Substitutions in a minibinder against a YCII-related domain-containing protein

The target was a YCII-related domain-containing protein from Actinomycetes.

Target sequence: MFVITLSYVADLDRIDEAMDDHREWVDGQFEDGVFVASGAMVPRTGGVILAAGLERPELEARLALDPFQQKGLAEYTIVEFAPRKVVPGLERLQA

Starting minibinder sequence: MSFYQRILREVAAESGPEAVRRVFPVYVRDIRRQGRKSGLEAEARAEVDALSRLLEELLEEVARREAAQ

In silico complex, binder last:
């Protein structure tokens, strides 16, 4: 399972201009079943994505299609972890 | 070489044929989506065809290396 953080490196006006394209890309990853949660950081300095059911190389290839990355609007950090415990109903995250 | 082809080659070199097979349909979908949004559907079809030929080449290269061992 992965925690992805993206840190904005551009003005929020630039981020907002690309947001619809970014969300469309995000929706595709949810449809494929590889993203399980995503949202804006608080305060709004970036975003967080939770991903599961794939290996790191596939994740990186998918992230390369993010409009925020392609336009140089954000920098990414990827943390992989082995989930020891999940709430009832989320057992599929425990590969 | 296109962005899509470059990354698919990198995945093949670093992660092998199973990762390439998982990434390929994701990239085809993005190429087609970008073509529709830009009004460049013919160019998108050509890019998909080129990426498909690259997939076959990469998988054949892996098979040759494995057979030589």
């Amino acid at each position: 399972m992965f925690v992805i953080t993206l840190s904005y490196v551009a003005d929020l006006d630039r981020i907002d201009e690309a947001m619809d394209d970014h969300r469309e890309w995000v929706d595709g990853q949810f449809e494929d079943g590889v993203f399980v949660a995503s949202g804006a950081m608080v305060p709004r300095t970036g975003g967080v994505i939770l991903a599961a059911g794939l290996e790191r190389p596939e994740l990186e290839a998918r992230l390369a299609l993010d409009p925020f990355q392609q336009k140089g609007l954000a920098e990414y950090t990827i943390v992989e972890f082995a989930p020891r415990k999940v709430v009832p109903g989320l057992e599929r995250l425990q590969a | 070489m296109s962005f899509y082809q470059r990354i698919l080659r990198e995945v093949a070199a670093e992660s092998g044929p199973e990762a390439v097979r998982r990434v390929f349909p994701v990239y085809v979908r993005d190429i087609r989506r970008q073509g529709r949004k830009s009004g460049l559907e013919a160019e998108a079809r050509a890019e998909v065809d080129a990426l498909s030929r690259l997939l076959e080449e990469l998988l054949e290269e892996v098979a040759r290396r494995e057979a030589a061992q």

All structures and outcomes described here were computed rather than measured, and real binding may differ.

The first design, D30Q, was predicted to impair binding severely relative to the starting minibinder. D30, in the binder's second helix, had rested against target L65. Glutamine is longer than aspartate and uncharged, and with it the binder could no longer be placed reliably on the target, so the effects of length and charge could not be separated. The starting sequence remained the working design.

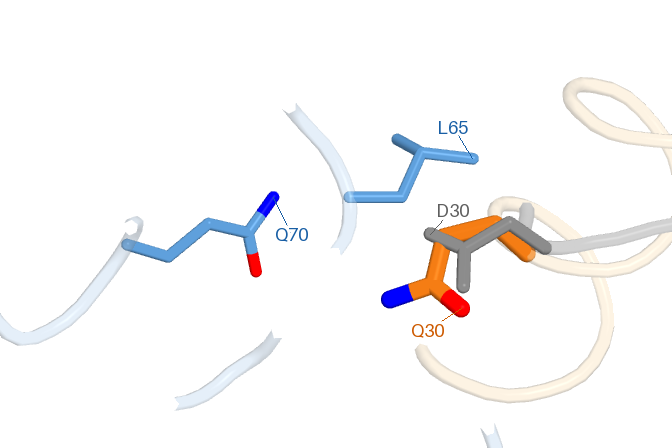
D30Q is shown near target L65 and Q70, with the old side chain in gray, the new one in orange and the target's residues in blue. Throughout, dashed lines are the polar contacts of just the one model drawn; the text counts only contacts that most of the models share.

K37D came out behind in the prediction. K37, further along the same helix, had formed salt bridges with target D21 and E24, whereas the aspartate made no lasting contact. Putting a negative charge in place of a positive one beside acidic residues probably explained the setback. Elsewhere, binder F3, S15 and V26 lost their contacts with target A64, P57 and R62 respectively, although binder E14 came to touch P57.

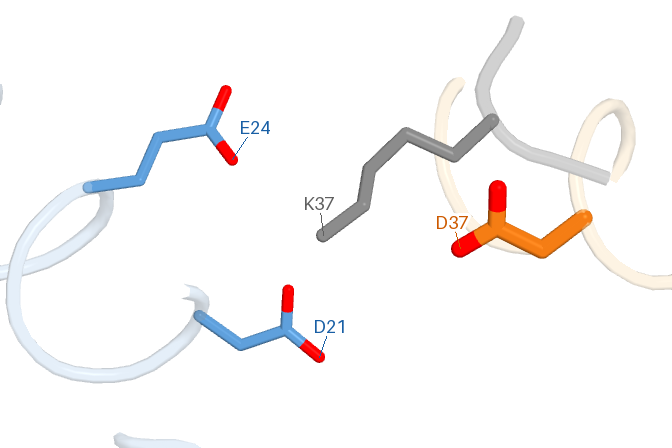
K37D is shown with target D21 and E24.

R29K was predicted to weaken binding greatly. R29, also in the second helix, had made a salt bridge with target D32 despite lying near the positively charged target R62. Lysine kept the charge but found no steady partner. This suggested that the longer reach of arginine, or its broad, hydrogen-bonding guanidinium group, was needed to engage D32.

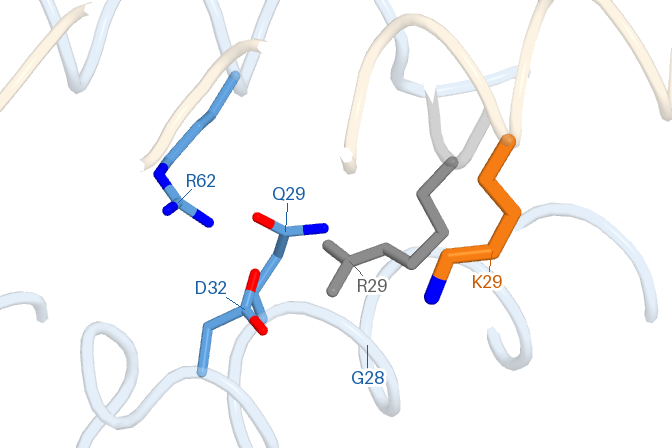
R29K is shown with target G28, Q29, D32 and R62.

With R33F, the design fell behind in the prediction. The second-helix arginine had both packed against target E24 and formed a salt bridge with it. Phenylalanine preserved the packing but had no charge to offer, and binder K37 also lost its bridge to E24. Bulk alone seemed a poor substitute for charge pairing on this acidic surface.

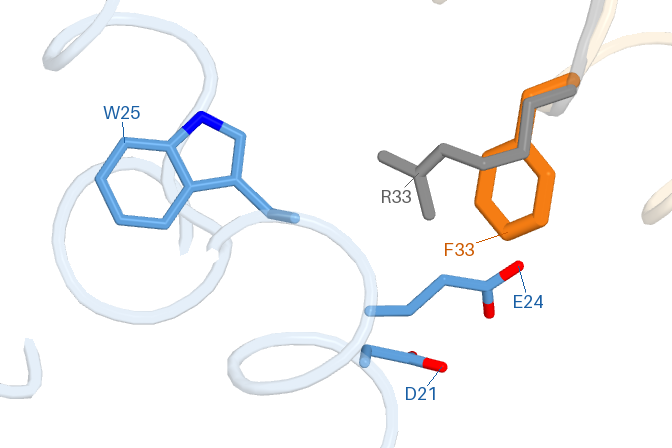
R33F is shown with target D21, E24 and W25.

S15K came out far behind the working design in the prediction. S15 sat in the loop between the binder's first and second helices and touched target P57. The lysine variant had no dependable bound arrangement. A long, charged side chain may have been hard to fit where a small serine had been, but there were no new contacts with which to check that idea.

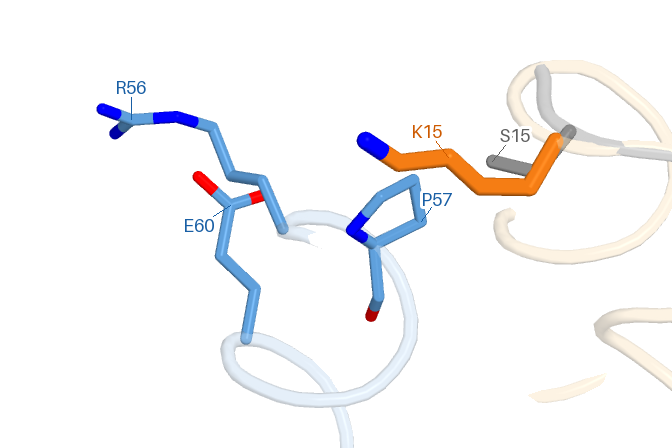
S15K is shown with target R56, P57 and E60, with the variant laid onto the earlier design's pose.

D30E was predicted to impair binding sharply. Glutamate retained the negative charge of the aspartate that had lain against target L65 and added just one methylene group, yet the prediction failed to settle on a placement for the binder. Taken with D30Q, this pointed toward a need for a short side chain, since preserving the charge was not enough.

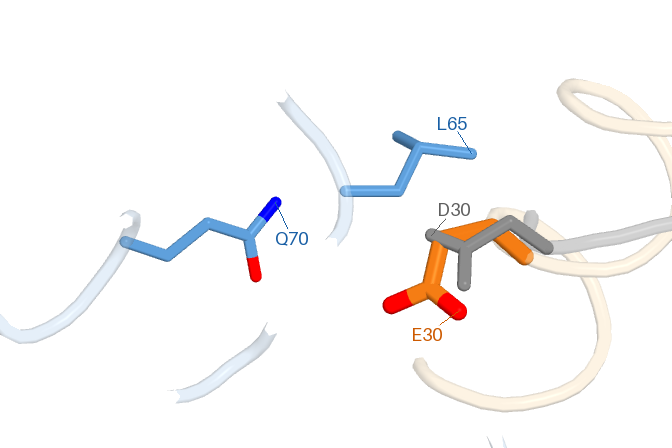
D30E is shown with target L65 and Q70.

R22V brought a large drop in predicted binding. R22, early in the second helix, had packed against target E58 and formed a salt bridge with it. Valine touched P57 and E58 but could not pair with the charge, and the binder shifted on the target. Binder V26 now met E58, and R33 packed against target G28 and hydrogen-bonded to its backbone, while binder F3, S15 and V23 lost contacts with target A64, P57 and E58 respectively. The salt bridge had probably helped hold the helix in position.

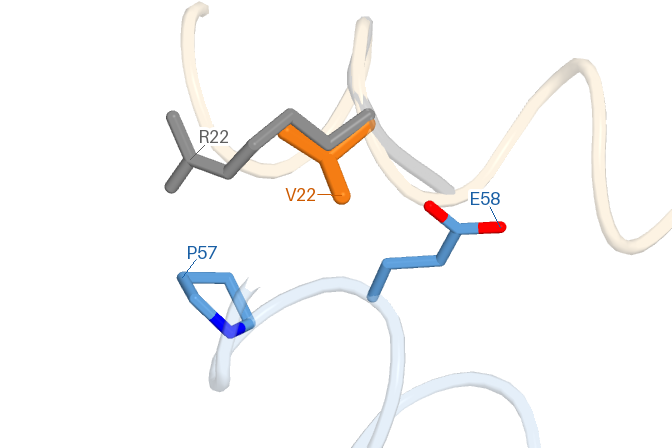
R22V is shown with target P57 and E58, with the old binder laid onto the new pose.

Y27M left predicted binding essentially unchanged. Y27, in the middle of the second helix, had packed against target A61 and L65 and made a hydrogen bond to the A61 backbone. Methionine kept only the L65 contact. Around it, binder V26 moved from target R62 to L65, binder D30 exchanged its L65 contact for a hydrogen bond to target Q70, and binder E14 replaced S15 against target P57. The tyrosine's ring and hydroxyl thus appeared dispensable, but with no gain the substitution was not kept.

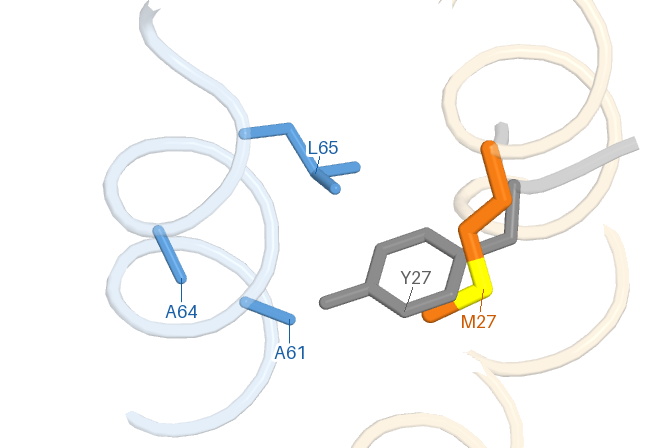
Y27M is shown with target A61, A64 and L65.

R22E fell far behind in the prediction. It put a negative charge where arginine had paired with target E58, and no reliable complex emerged. Repulsion from E58 was plausible, although the large loss with neutral valine suggested that removing the arginine was costly in itself.

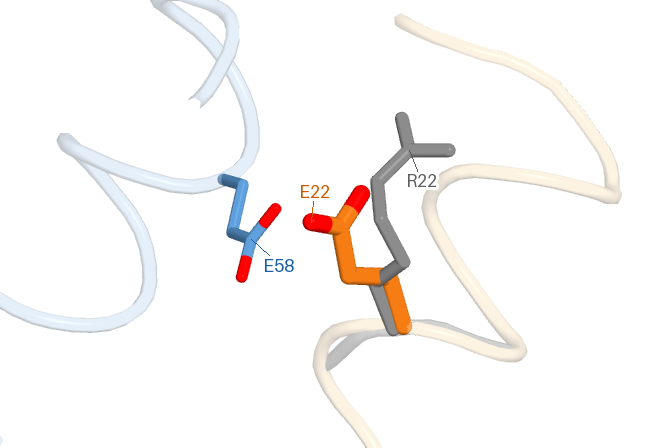
R22E is shown with target E58, with the variant laid onto the earlier design's pose.

K37P was predicted to impair binding. Proline made no steady contact with the target, so the lysine's salt bridges to D21 and E24 disappeared. Binder R33 lost its bridge to E24 too, while binder E14 gained a contact with target P57. Proline can disturb a helix, but because aspartate had also fallen behind here, the missing positive charge was the simpler shared explanation.

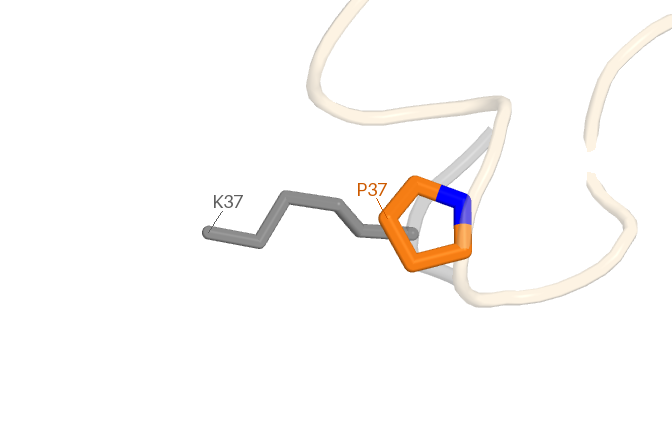
K37P is shown with the old binder laid onto the new pose and no target residue close enough to be drawn.

For D30R, the prediction was much poorer than for the working design. A long, positive side chain replaced the short acid beside target L65, and the binder's position became uncertain. Neutral, negative and positive replacements had now all fared badly, and their common feature was being longer than aspartate.

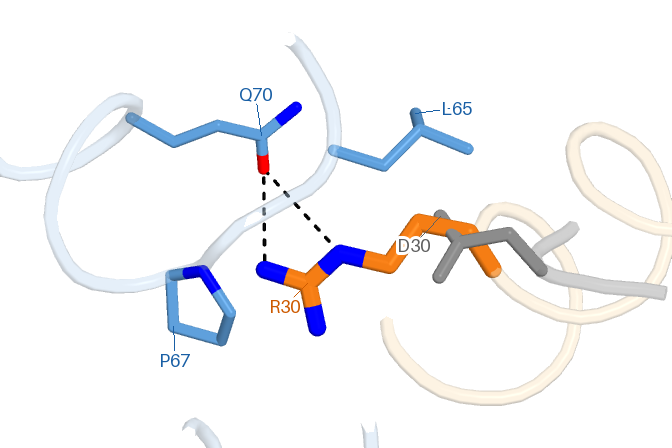
D30R is shown with target L65, P67 and Q70.

E14R was predicted to improve binding. E14, at the end of the binder's first helix, had made no consistent contact with the target in the working design. Arginine packed against target P57 and formed a salt bridge with target E60. Its long aliphatic stem and positive tip seemed well matched to a proline ring with an acid nearby. The E14R variant became the working design, and subsequent substitutions were made on it.

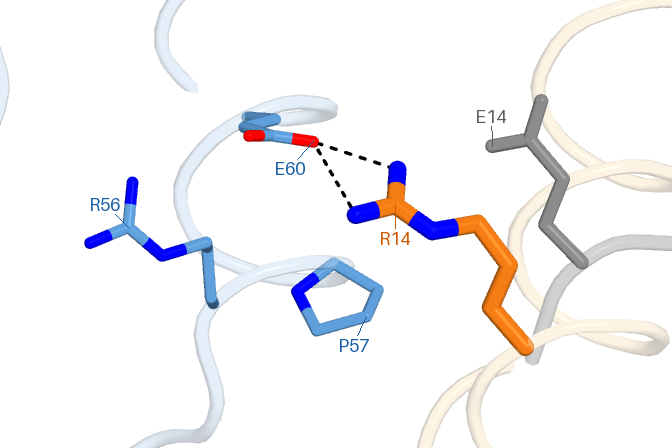
E14R is shown with target R56, P57 and E60.

L40A came out behind the new working design in the prediction. Position 40 lay in a loop after the binder's second helix, and neither leucine nor alanine made steady contact with the target. The interface contacts did not explain this result.

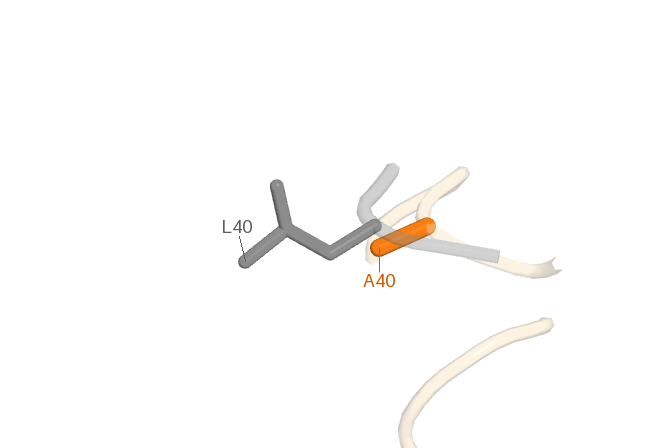
L40A is shown with no target residue close enough to be drawn.

D30Q, now made alongside R14, was again predicted to impair binding severely. This time the complex could be examined, and glutamine rested against target L65 as aspartate had. The changes lay elsewhere: binder F3 lost its contact with L65, and binder R22 lost a hydrogen bond to the backbone of target G53 while moving away from target R62. The longer side chain may have unsettled the fit of the surrounding surface even while keeping its own contact.

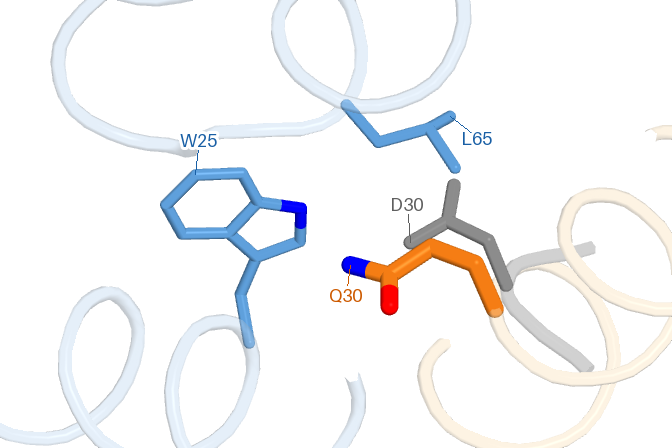
D30Q is shown with target W25 and L65.

Y27Q came out about level with the working design in the prediction. Glutamine only grazed target L65 and reproduced neither the tyrosine's packing against target A61 nor its hydrogen bond to that residue's backbone. Binder R33 also lost its packing and salt bridge with target E24. That these losses cost so little again suggested that tyrosine offered little net benefit. The working design stayed as it was.

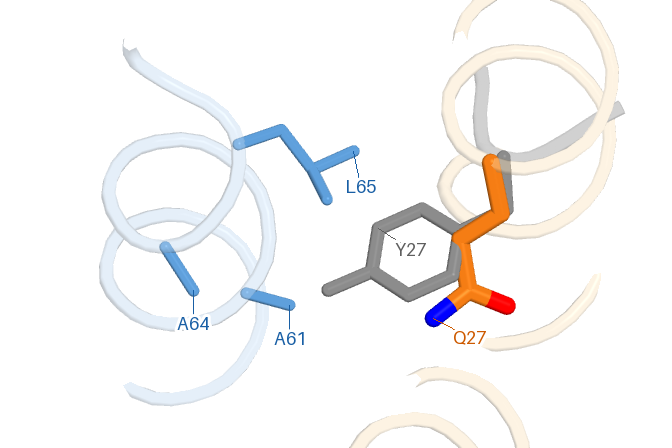
Y27Q is shown with target A61, A64 and L65.

V26F was predicted to weaken binding markedly. V26, in the second helix, had packed against target R62. Phenylalanine kept that contact and also reached target Q29 and L65, while binder R22 moved away from the like charge of R62. These changes looked harmless individually, so the inference was that the ring was too bulky for the binder to seat well. Touching more of the target did not guarantee a better prediction.

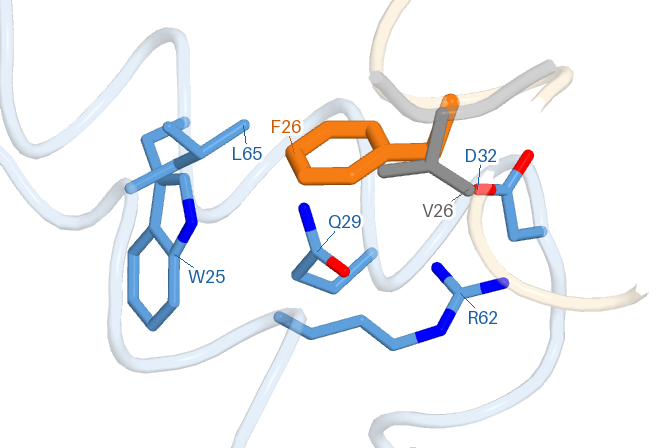
V26F is shown with target W25, Q29, D32, R62 and L65.

V26L also came out far behind in the prediction. Leucine packed against target R62 as valine had, but the binder's first helix lost contacts: F3 left target A64 and L65 for Q70, and I7 no longer touched target A61. Both larger side chains had fared badly at position 26, which suggested that the compact, branched shape of valine suited the available space.

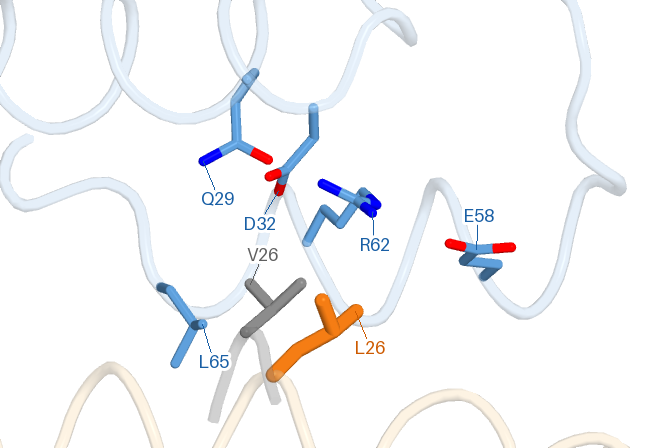
V26L is shown with target Q29, D32, E58, R62 and L65.

Y27A came out ahead in the prediction. Alanine gave up the tyrosine's packing and hydrogen bond with target A61 but still touched target L65. Binder I7 and V26 both gained contacts with L65, and binder F3 moved from target A64 to Q70. Binder S15 lost its contact with target P57, and binder R29 was no longer close to the like charge of target R62. Since the medium-sized methionine and glutamine had made no real difference, a very small side chain may have been needed to let its neighbours gather around L65. The substitution was kept.

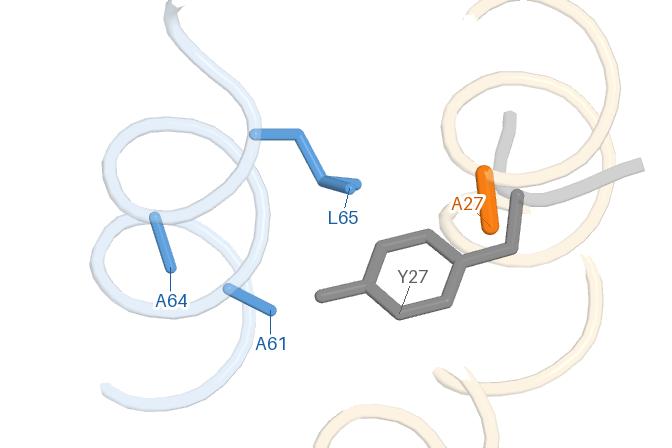
Y27A is shown with target A61, A64 and L65.

The best design overall was E14R/Y27A. It came out far ahead of the starting minibinder in the prediction, and its interface was modelled with confidence.

Final minibinder sequence: MSFYQRILREVAARSGPEAVRRVFPVAVRDIRRQGRKSGLEAEARAEVDALSRLLEELLEEVARREAAQ

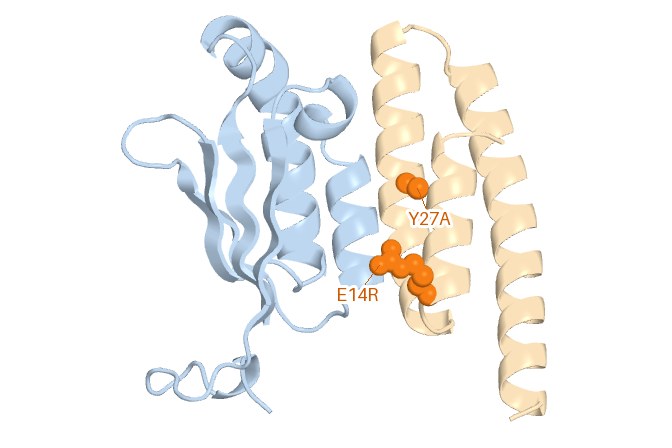
The whole final complex is shown with the target in pale blue, the binder in pale orange and the substituted side chains, R14 and A27, as orange spheres.

The predictions favored a closely fitted nonpolar patch on target A61 and L65. In the final design, binder F3, Y4, I7, V26 and A27 surrounded L65, with I7 and V23 against A61, although positions 3, 4, 7 and 23 were never varied. Alanine did best at position 27, and valine was preferred to larger residues at 26. Position 30 favored the short aspartate, which in the final design joined binder Q34 in hydrogen bonding to target Q70.

Around that patch, the predictions favored long, positive side chains facing the target's acids: binder R14 with target E60, R22 with E58, R29 with D32, and R33 and K37 with the D21/E24 region, both pairing with D21 in the final design. At position 29, even lysine could not stand in for arginine. The changes to avoid, on these predictions, were removing or reversing those charges, enlarging positions 26 or 30, putting lysine in place of S15, and trimming L40 to alanine despite its lack of steady contact with the target.